# Mutating an antibody Fv against XisI

The binder covered a largely helical surface of the XisI protein from a Nostoc species, where charged side chains lay beside exposed backbone.

Target sequence: MDRVDRYRQNVRDFLENFAADDPEAQLIFDNERDRYLVMHNGWRGEYRIYGCAMQLDLIEGKVWIQHNSTEIFIDRELIGRGVAPQDIVLGFRSPSVRERLAAALLKDVGNKP

Starting Fv: VH: QVQLKQSDAELVKPGASVKISCKASGYSFSRGDYHWVKQKPEQGLDWIGYIRPATGKIKYNEKFKDKVTLTADKSSSTASMHLNSLTSEDSAVYFCKRQYSFDRYWGQGTTLTVSS VL: DILMTQSHKFMSTSVGDRVSITCKASQDIDNFLAWYQQKPGRSPKVLIYSVSFRYTGVPDRFTGSGSGTDFTLTISNVQSEDLTDYFCQQFDPNTQTFGVGTKLELK

The predicted pose of the binder on its target:
Amino acid sequence: MDRVDRYRQNVRDFLENFAADDPEAQLIFDNERDRYLVMHNGWRGEYRIYGCAMQLDLIEGKVWIQHNSTEIFIDRELIGRGVAPQDIVLGFRSPSVRERLAAALLKDVGNKP
Amino acid sequence: QVQLKQSDAELVKPGASVKISCKASGYSFSRGDYHWVKQKPEQGLDWIGYIRPATGKIKYNEKFKDKVTLTADKSSSTASMHLNSLTSEDSAVYFCKRQYSFDRYWGQGTTLTVSS
Amino acid sequence: DILMTQSHKFMSTSVGDRVSITCKASQDIDNFLAWYQQKPGRSPKVLIYSVSFRYTGVPDRFTGSGSGTDFTLTISNVQSEDLTDYFCQQFDPNTQTFGVGTKLELK
């Protein structure tokens, strides 16, 4: 099993476990295009519950966190499942913010005691 | 916190069957994969397989697929392992392990002794 | 299946020393590697997950390193409670395999 197949399986496993026992959660997996979503869809009394909770994409061998409206630290969850930190992209951040974060990480690694 | 309580030690005769249980508390039972591991004295750890209560997915190590059946009961928050056709080679300590992301919580182990 | 080899079943050390325990995978396992400590009669406890990440409450003297096929658990400033068994484990999504373990003993 190559790295990207491991990442696909980890992303699906994470989202399946996240949605466990949640009747409002709908898993939407496009395995062909590597787009993986959890939608909340339901009702609480007269109140409509509808929206994307999480979207994870695989793009060029990396796991992109495109959306997270939850309190879950998705990057930590993925790292715990074996996804390399450098292969995780914070897609919900702008390109300029991601570039600054990458530069700060390289500086910290070079300067760590 | 998360706790996994396994059933008590078993002394059984060859040819019998046994069920080892693993009861979870302190978190949602359905979140996680419940792995089973065999440990014999002076030998390493052998992975038996896992069950995912959230979906009912089960995976067996090929060398145990004819020996073991894994089940999960959400209503009692219990994962169980059934071993059949017991022989002296099945004498070991058996652990359940909950794996969820970075968490790897182990039960206390269940000693199985198969004796004539 | 992926074979995990710990080349030393026993290693001798002294309190205060630095010791490195090695683990080799029979094929590339990326970062899918964990380290466990097991005391006699006890269940394993996770020390390190995904090669280098310490589990909550694990002392800083435990560090993990490596990639691909070659992995190392290093214990700096060994304490008497550290003189026990250590296992590596690969946790590939399809299968899991363990090293046979390394027992750390007083020199």
């Amino acid at each position: 099993m190559d790295r990207v197949d491991r990442y696909r399986q980890n992303v699906r496993d994470f989202l399946e476990n996240f949605a466990a026992d949640d009747p409002e959660a709908q898993l939407i997996f496009d395995n062909e295009r590597d787009r993986y979503l959890v939608m909340h869809n339901g009702w609480r009394g007269e109140y409509r519950i509808y929206g994307c909770a999480m979207q994870l994409d695989l793009i060029e061998g990396k796991v992109w966190i495109q959306h997270n409206s939850t309190e879950i630290f998705i990057d930590r969850e993925l790292i715990g499942r074996g996804v390399a930190p450098q292969d995780i992209v914070l897609g919900f951040r702008s390109p300029s913010v991601r570039e600054r974060l990458a530069a700060a990480l390289l500086k910290d690694v070079g300067n760590k005691p | 916190q998360v706790q996994l309580k396994q059933s008590d030690a078993e002394l059984v005769k060859p040819g019998a069957s046994v069920k080892i249980s693993c009861k979870a508390s302190g978190y949602s039972f359905s979140r996680g994969d419940y792995h089973w591991v065999k440990q014999k004295p002076e030998q390493g750890l052998d992975w038996i397989g896992y069950i995912r209560p959230a979906t009912g997915k089960i995976k067996y190590n090929e060398k145990f697929k004819d020996k073991v059946t894994l089940t999960a009961d959400k209503s009692s928050s219990t994962a169980s392992m059934h071993l059949n056709s017991l022989t002296s080679e099945d004498s070991a300590v058996y652990f359940c392990k909950r794996q969820y992301s970075f968490d790897r919580y182990w039960g206390q182990g269940t000693t199985l002794t198969v004796s004539s | 299946d992926i074979l995990m080899t710990q080349s030393h079943k026993f290693m001798s050390t002294s309190v205060g020393d630095r010791v490195s325990i090695t683990c080799k995978a029979s094929q590339d396992i990326d970062n899918f590697l964990a380290w466990y400590q097991q005391k006699p009669g006890r269940s394993p406890k996770v020390l390190i997950y995904s090669v280098s990440f310490r589990y909550t409450g694990v002392p800083d003297r435990f560090t993990g390193s490596g990639s691909g096929t070659d992995f190392t658990l290093t214990i700096s400033n060994v304490q008497s409670e550290d003189l026990t068994d250590y296992f590596c484990q690969q946790f590939d999504p399809n299968t899991q395999t363990f090293g046979v373990g390394t027992k750390l003993e007083l020199k």

Heavy-chain residues are marked H:, light-chain residues L:, and target residues have no prefix; numbering is sequential along each chain. Every structure and effect described here was computed, not measured. Each candidate was built on the incumbent, the best design so far, and compared with it.

## L:F32L

For L:F32L, the predicted verdict was neutral, and the starting design remained the incumbent. In CDR-L1, phenylalanine had rested against R6, N10 and G82. The smaller leucine kept R6 and G82 but lost N10. A few neighboring contacts also changed, at no evident net cost.

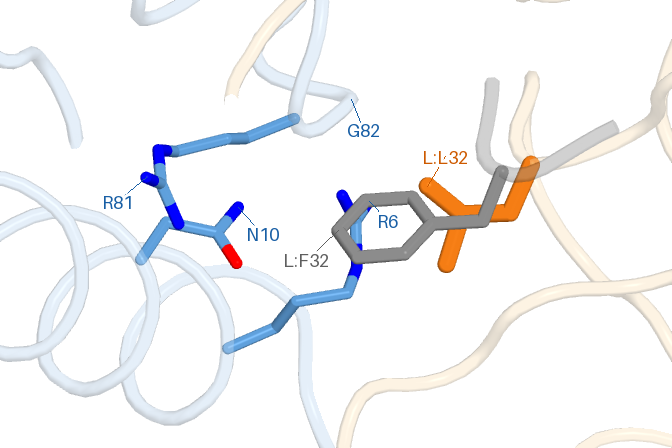
L:F32L near R6, N10, R81 and G82, with the old side chain gray, the new one orange and target residues blue. In every panel, a dashed line is a polar contact in that particular model; only those that persist from model to model count as bonds in the text.

## H:R31K + H:K57R

H:R31K + H:K57R yielded a tighter predicted binder, which became the incumbent. In CDR-H1, lysine kept arginine's hydrogen bonds to the N17 and F18 backbone but gave up its packing against F18. In CDR-H2, H:K57 had only grazed Q9, whereas H:R57 formed a salt bridge with D13. That charge pair may have helped, but neither mutation was tested alone.

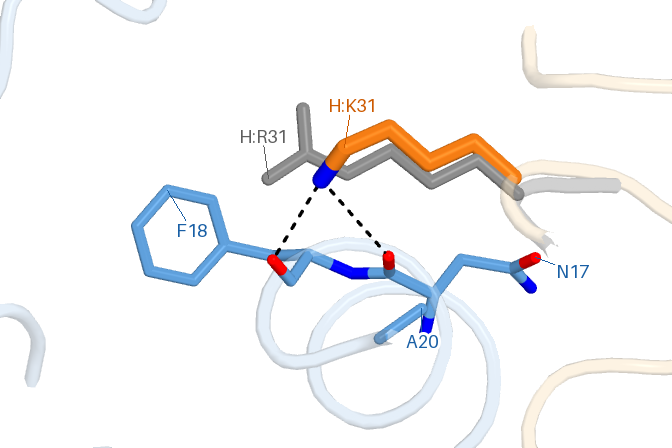
H:R31K near N17, F18 and A20.

## H:S101T

H:S101T was predicted to bind far more weakly than the incumbent and was dropped. The CDR-H3 serine had nestled against E77, hydrogen-bonding to both its side chain and its backbone. With threonine, no reliable placement of the binder emerged. Its extra methyl group may have crowded a closely fitted polar site.

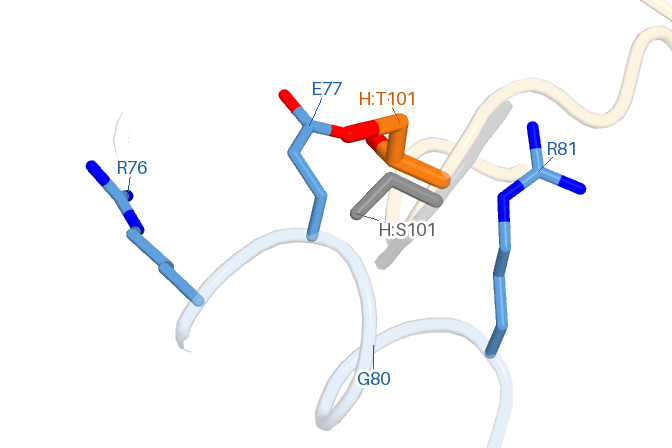
H:S101T near R76, E77, G80 and R81.

## L:F32Y

Next to the incumbent, L:F32Y bound far better in the prediction and took its place. Tyrosine preserved the ring's contacts with R6, N10 and G82, reached R81 as well, and hydrogen-bonded to N10. Since leucine and phenylalanine had performed alike, the added hydroxyl was the likely source of the gain.

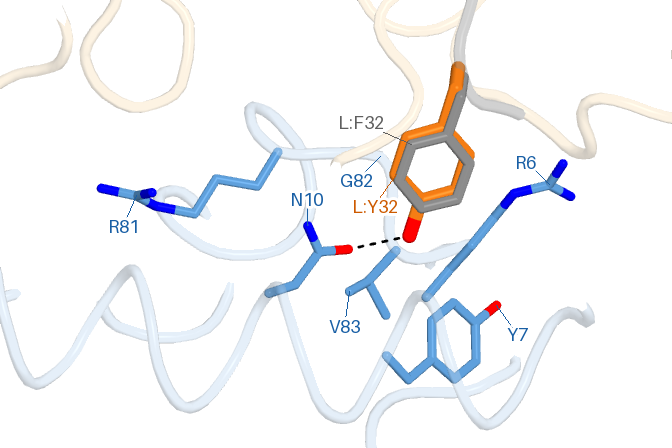
L:F32Y near R6, Y7, N10, R81, G82 and V83.

## H:K31L

Versus the incumbent, H:K31L was predicted to bind far worse and was discarded. Lysine, like arginine before it, had hydrogen-bonded to the N17 and F18 backbone. Leucine's side chain cannot donate such bonds, which may explain why the complex could not be modelled with confidence.

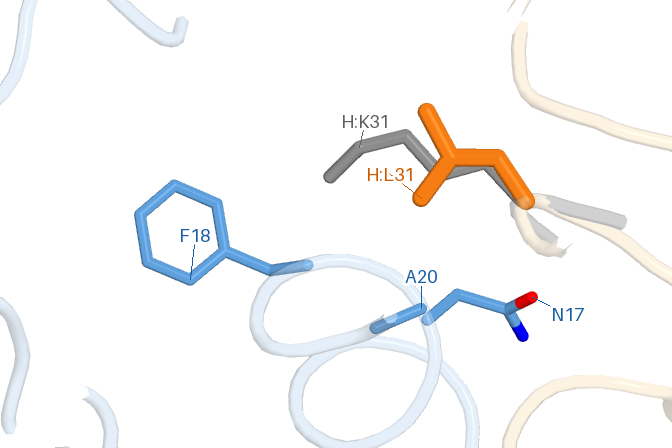
H:K31L near N17, F18 and A20, with the variant laid onto the earlier design's pose.

## L:N31F

Swapping in L:N31F left a much weaker predicted binder, so the incumbent stood. This CDR-L1 asparagine had only brushed G82, A84 and P85, yet phenylalanine left the binding arrangement uncertain. Perhaps the ring lacked room or disturbed the loop carrying L:Y32.

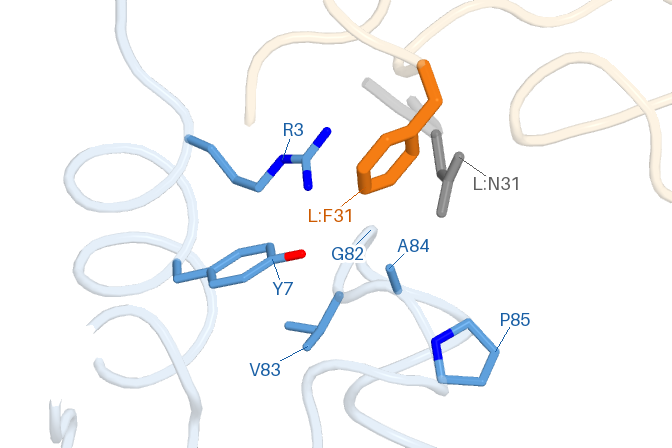
L:N31F near G82, V83, A84 and P85.

## L:P93G

The computed verdict on L:P93G was neutral, and it was not adopted. The CDR-L3 proline had lain against M1, R6 and Q9. With glycine, the binder took a different pose, in which this residue merely skimmed F73. The tie therefore did not show that proline was dispensable in the original pose.

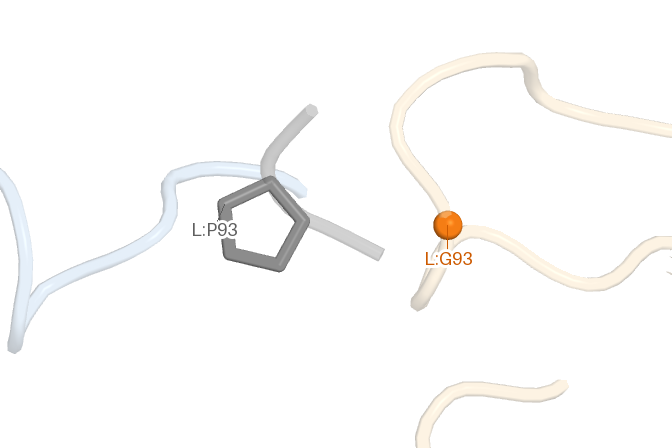
L:P93G, with the old binder laid onto the new pose and no target residue close enough to be drawn.

## H:R104G + L:N31P

H:R104G + L:N31P yielded a far looser predicted binder and was rejected. H:R104 in CDR-H3 had made only faint contact with G80, and L:N31 with G82, A84 and P85. The candidate had no dependable pose. Glycine loosens a backbone and proline constrains it, so either might have reshaped its loop.

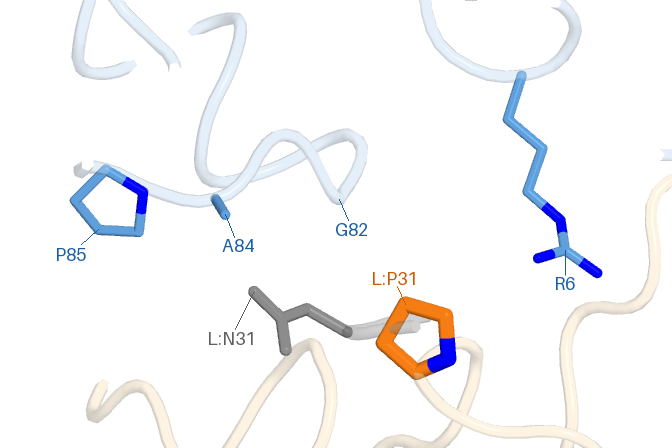
L:N31P near R6, G82, A84 and P85, with the variant laid onto the earlier design's pose.

## H:K31R + L:S50T

H:K31R + L:S50T was expected to bind more weakly, and the incumbent stayed. The restored arginine kept the backbone hydrogen bonds and regained packing against F18. In CDR-L2, threonine lost serine's hydrogen bond to the I79 backbone and only grazed I79, G80 and G82. That lost bond was a plausible cause, though the two effects were not separated.

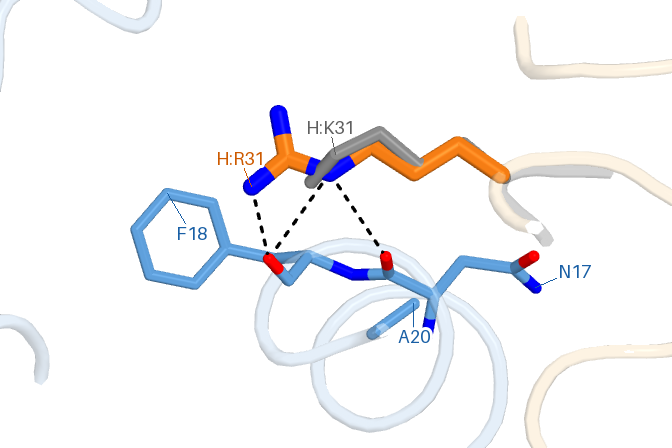
H:K31R near N17, F18 and A20.

## L:P93W

Beside the incumbent, L:P93W bound far worse in the model and was set aside. Tryptophan touched M1, R6 and Q9, as proline had, but the pose shifted and L:D30 lost its packing against R3. The bulky ring may have pushed the binder out of its fit.

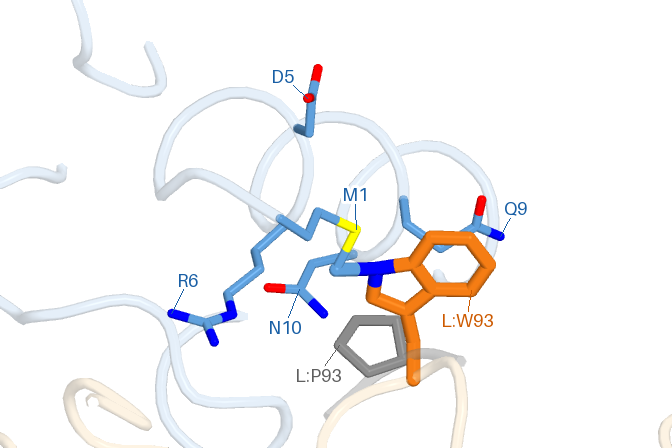
L:P93W near M1, D5, R6, Q9 and N10.

## H:R52H + L:F53I

H:R52H + L:F53I showed far worse predicted binding and was not kept. In CDR-H2, histidine gave up arginine's salt bridges with D13 and E16 and hydrogen-bonded to N17, while H:K31, H:G32 and H:Y100 lost contacts with N17. In CDR-L2, phenylalanine had covered I79 and P85, but isoleucine scarcely reached I79. New packing of H:F102 against R76, I79 and G80 evidently did not compensate. Either mutation could have been responsible.

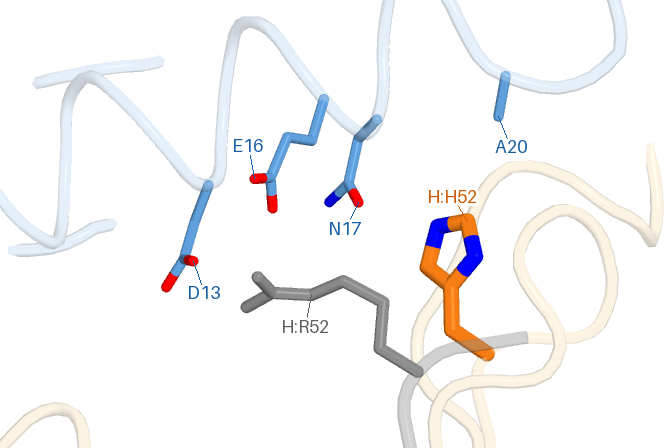
H:R52H near D13, E16, N17 and A20.

## H:F102K

With H:F102K swapped in, the Fv became a stronger predicted binder and the new incumbent. The CDR-H3 phenylalanine had lightly touched R76 and G80, and lysine only brushed G80. The contacts did not explain the gain.

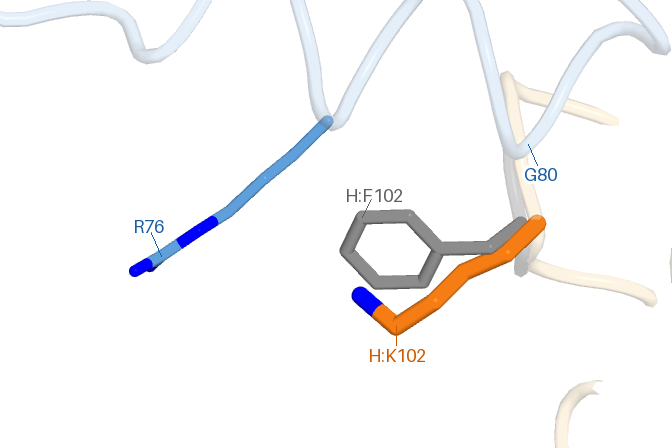
H:F102K near R76 and G80.

## L:S50H

L:S50H was predicted to be strongly destabilizing for binding and was dropped. Histidine traded serine's hydrogen bond to the I79 backbone for bonds to the G80 and G82 backbone, and leaned on G82. Meanwhile, packing was lost between H:S101 and E77, L:D30 and R3, and L:Y32 and N10. The larger side chain seemed to win local contacts at the expense of the wider fit.

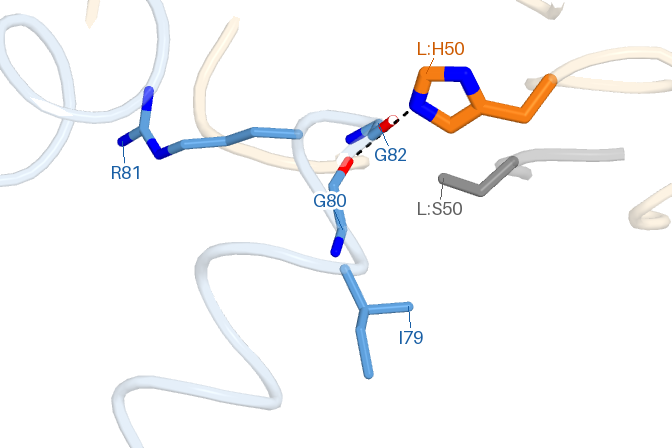
L:S50H near I79, G80, R81 and G82.

## L:I29V

L:I29V yielded a predicted binder equivalent to the incumbent, which was retained. Both side chains at this CDR-L1 position made only marginal contact with R6, so removing one carbon apparently mattered little.

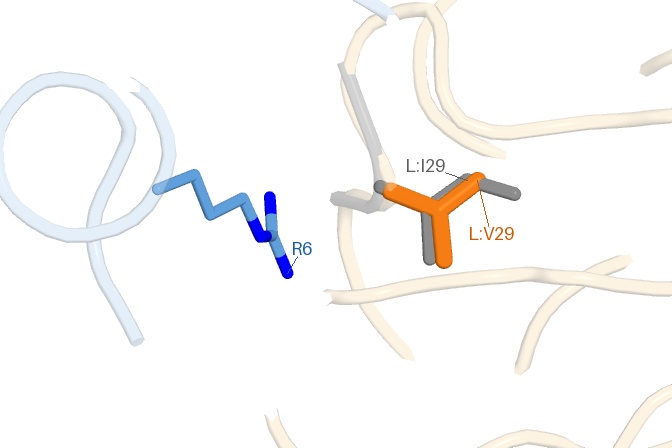
L:I29V near R6.

## H:S101D + L:D92T

H:S101D + L:D92T was modelled as binding far more weakly and was rejected. H:D101 left E77 for the E71 backbone and I72, possibly because the two carboxylates repelled each other. In CDR-L3, threonine lost aspartate's salt bridge with R6 and made no stable target contact. H:A54 and H:T55 also came away from A20 and E16. The damage could not be assigned to one mutation.

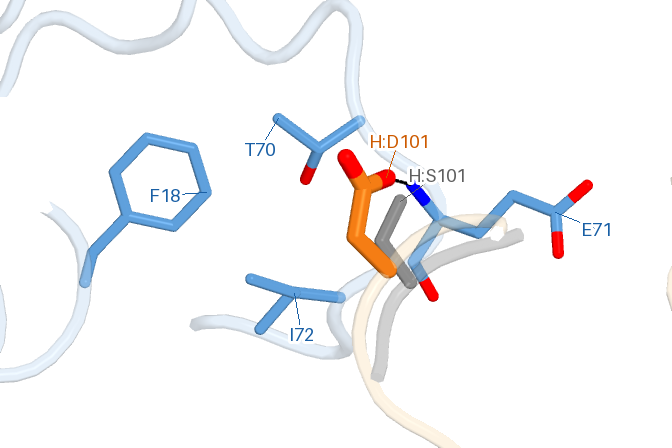
H:S101D near F18, T70, E71 and I72, with the old binder laid onto the new pose.

## L:Y49F

L:Y49F and the incumbent bound about equally well in the prediction, so tyrosine stayed. Either ring at this framework position lay against G80, suggesting that the hydroxyl added little. A close approach between the like charges of H:D33 and D13 disappeared without evident benefit.

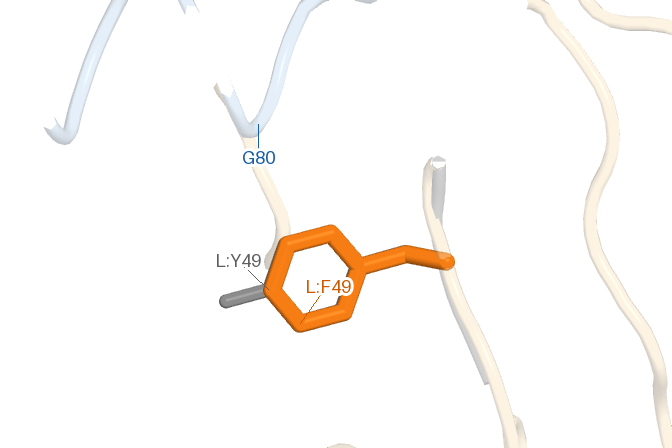
L:Y49F near G80.

## L:P93D

Versus the incumbent, L:P93D was predicted to bind worse and was not adopted. Aspartate kept the contact with M1 and hydrogen-bonded to Q9, but lost proline's packing against R6. L:D30 and L:F91 lost packing against R3 and R81, although H:R57 regained its salt bridge with D13. Proline's compact ring may have suited this pose better.

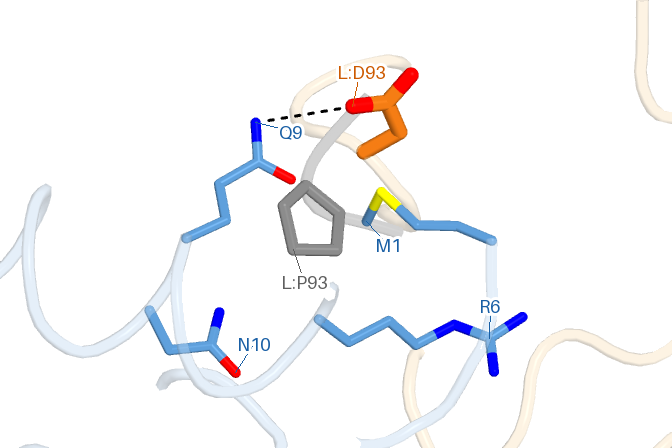
L:P93D near M1, R6, Q9 and N10.

## The resulting design

The best design carried H:R31K + H:K57R + H:F102K + L:F32Y. It was predicted to bind far better than the start, with a confidently modelled interface.

Final Fv: VH: QVQLKQSDAELVKPGASVKISCKASGYSFSKGDYHWVKQKPEQGLDWIGYIRPATGRIKYNEKFKDKVTLTADKSSSTASMHLNSLTSEDSAVYFCKRQYSKDRYWGQGTTLTVSS VL: DILMTQSHKFMSTSVGDRVSITCKASQDIDNYLAWYQQKPGRSPKVLIYSVSFRYTGVPDRFTGSGSGTDFTLTISNVQSEDLTDYFCQQFDPNTQTFGVGTKLELK

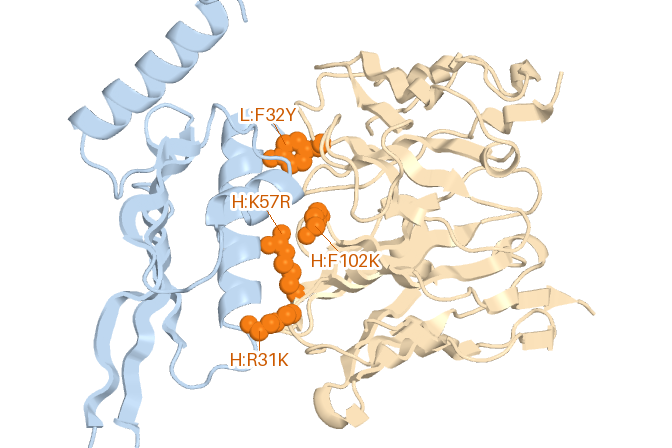
The whole final complex, with the target pale blue, the binder pale orange and side chains that differ from the start as orange spheres.

## What XisI wanted from a binder

The predictions favored tyrosine at L:32, its ring against R6, R81 and G82 and its hydroxyl reaching N10. They also favored small serines at H:101 and L:50, bonding to E77 and the I79 backbone, and a long, positive hydrogen-bond donor at H:31 for the backbone around F18.

The favored designs matched charges, with H:R52 facing D13 and E16, and L:D30 and L:D92 facing the R3 and R6 patch, though none of these was mutated alone. Lysine was preferred to phenylalanine at H:102 for unclear reasons. H:R57 arrived in a successful pair, but its salt bridge was absent from the final model. Conservative changes at L:29 and L:49 were tolerated.

The predictions argued against leucine at H:31, even one extra methyl at H:101, bulky rings at L:31, L:50 and L:93, and aspartate in place of L:P93. A new hydrogen bond appeared worthwhile only when the surrounding fit survived.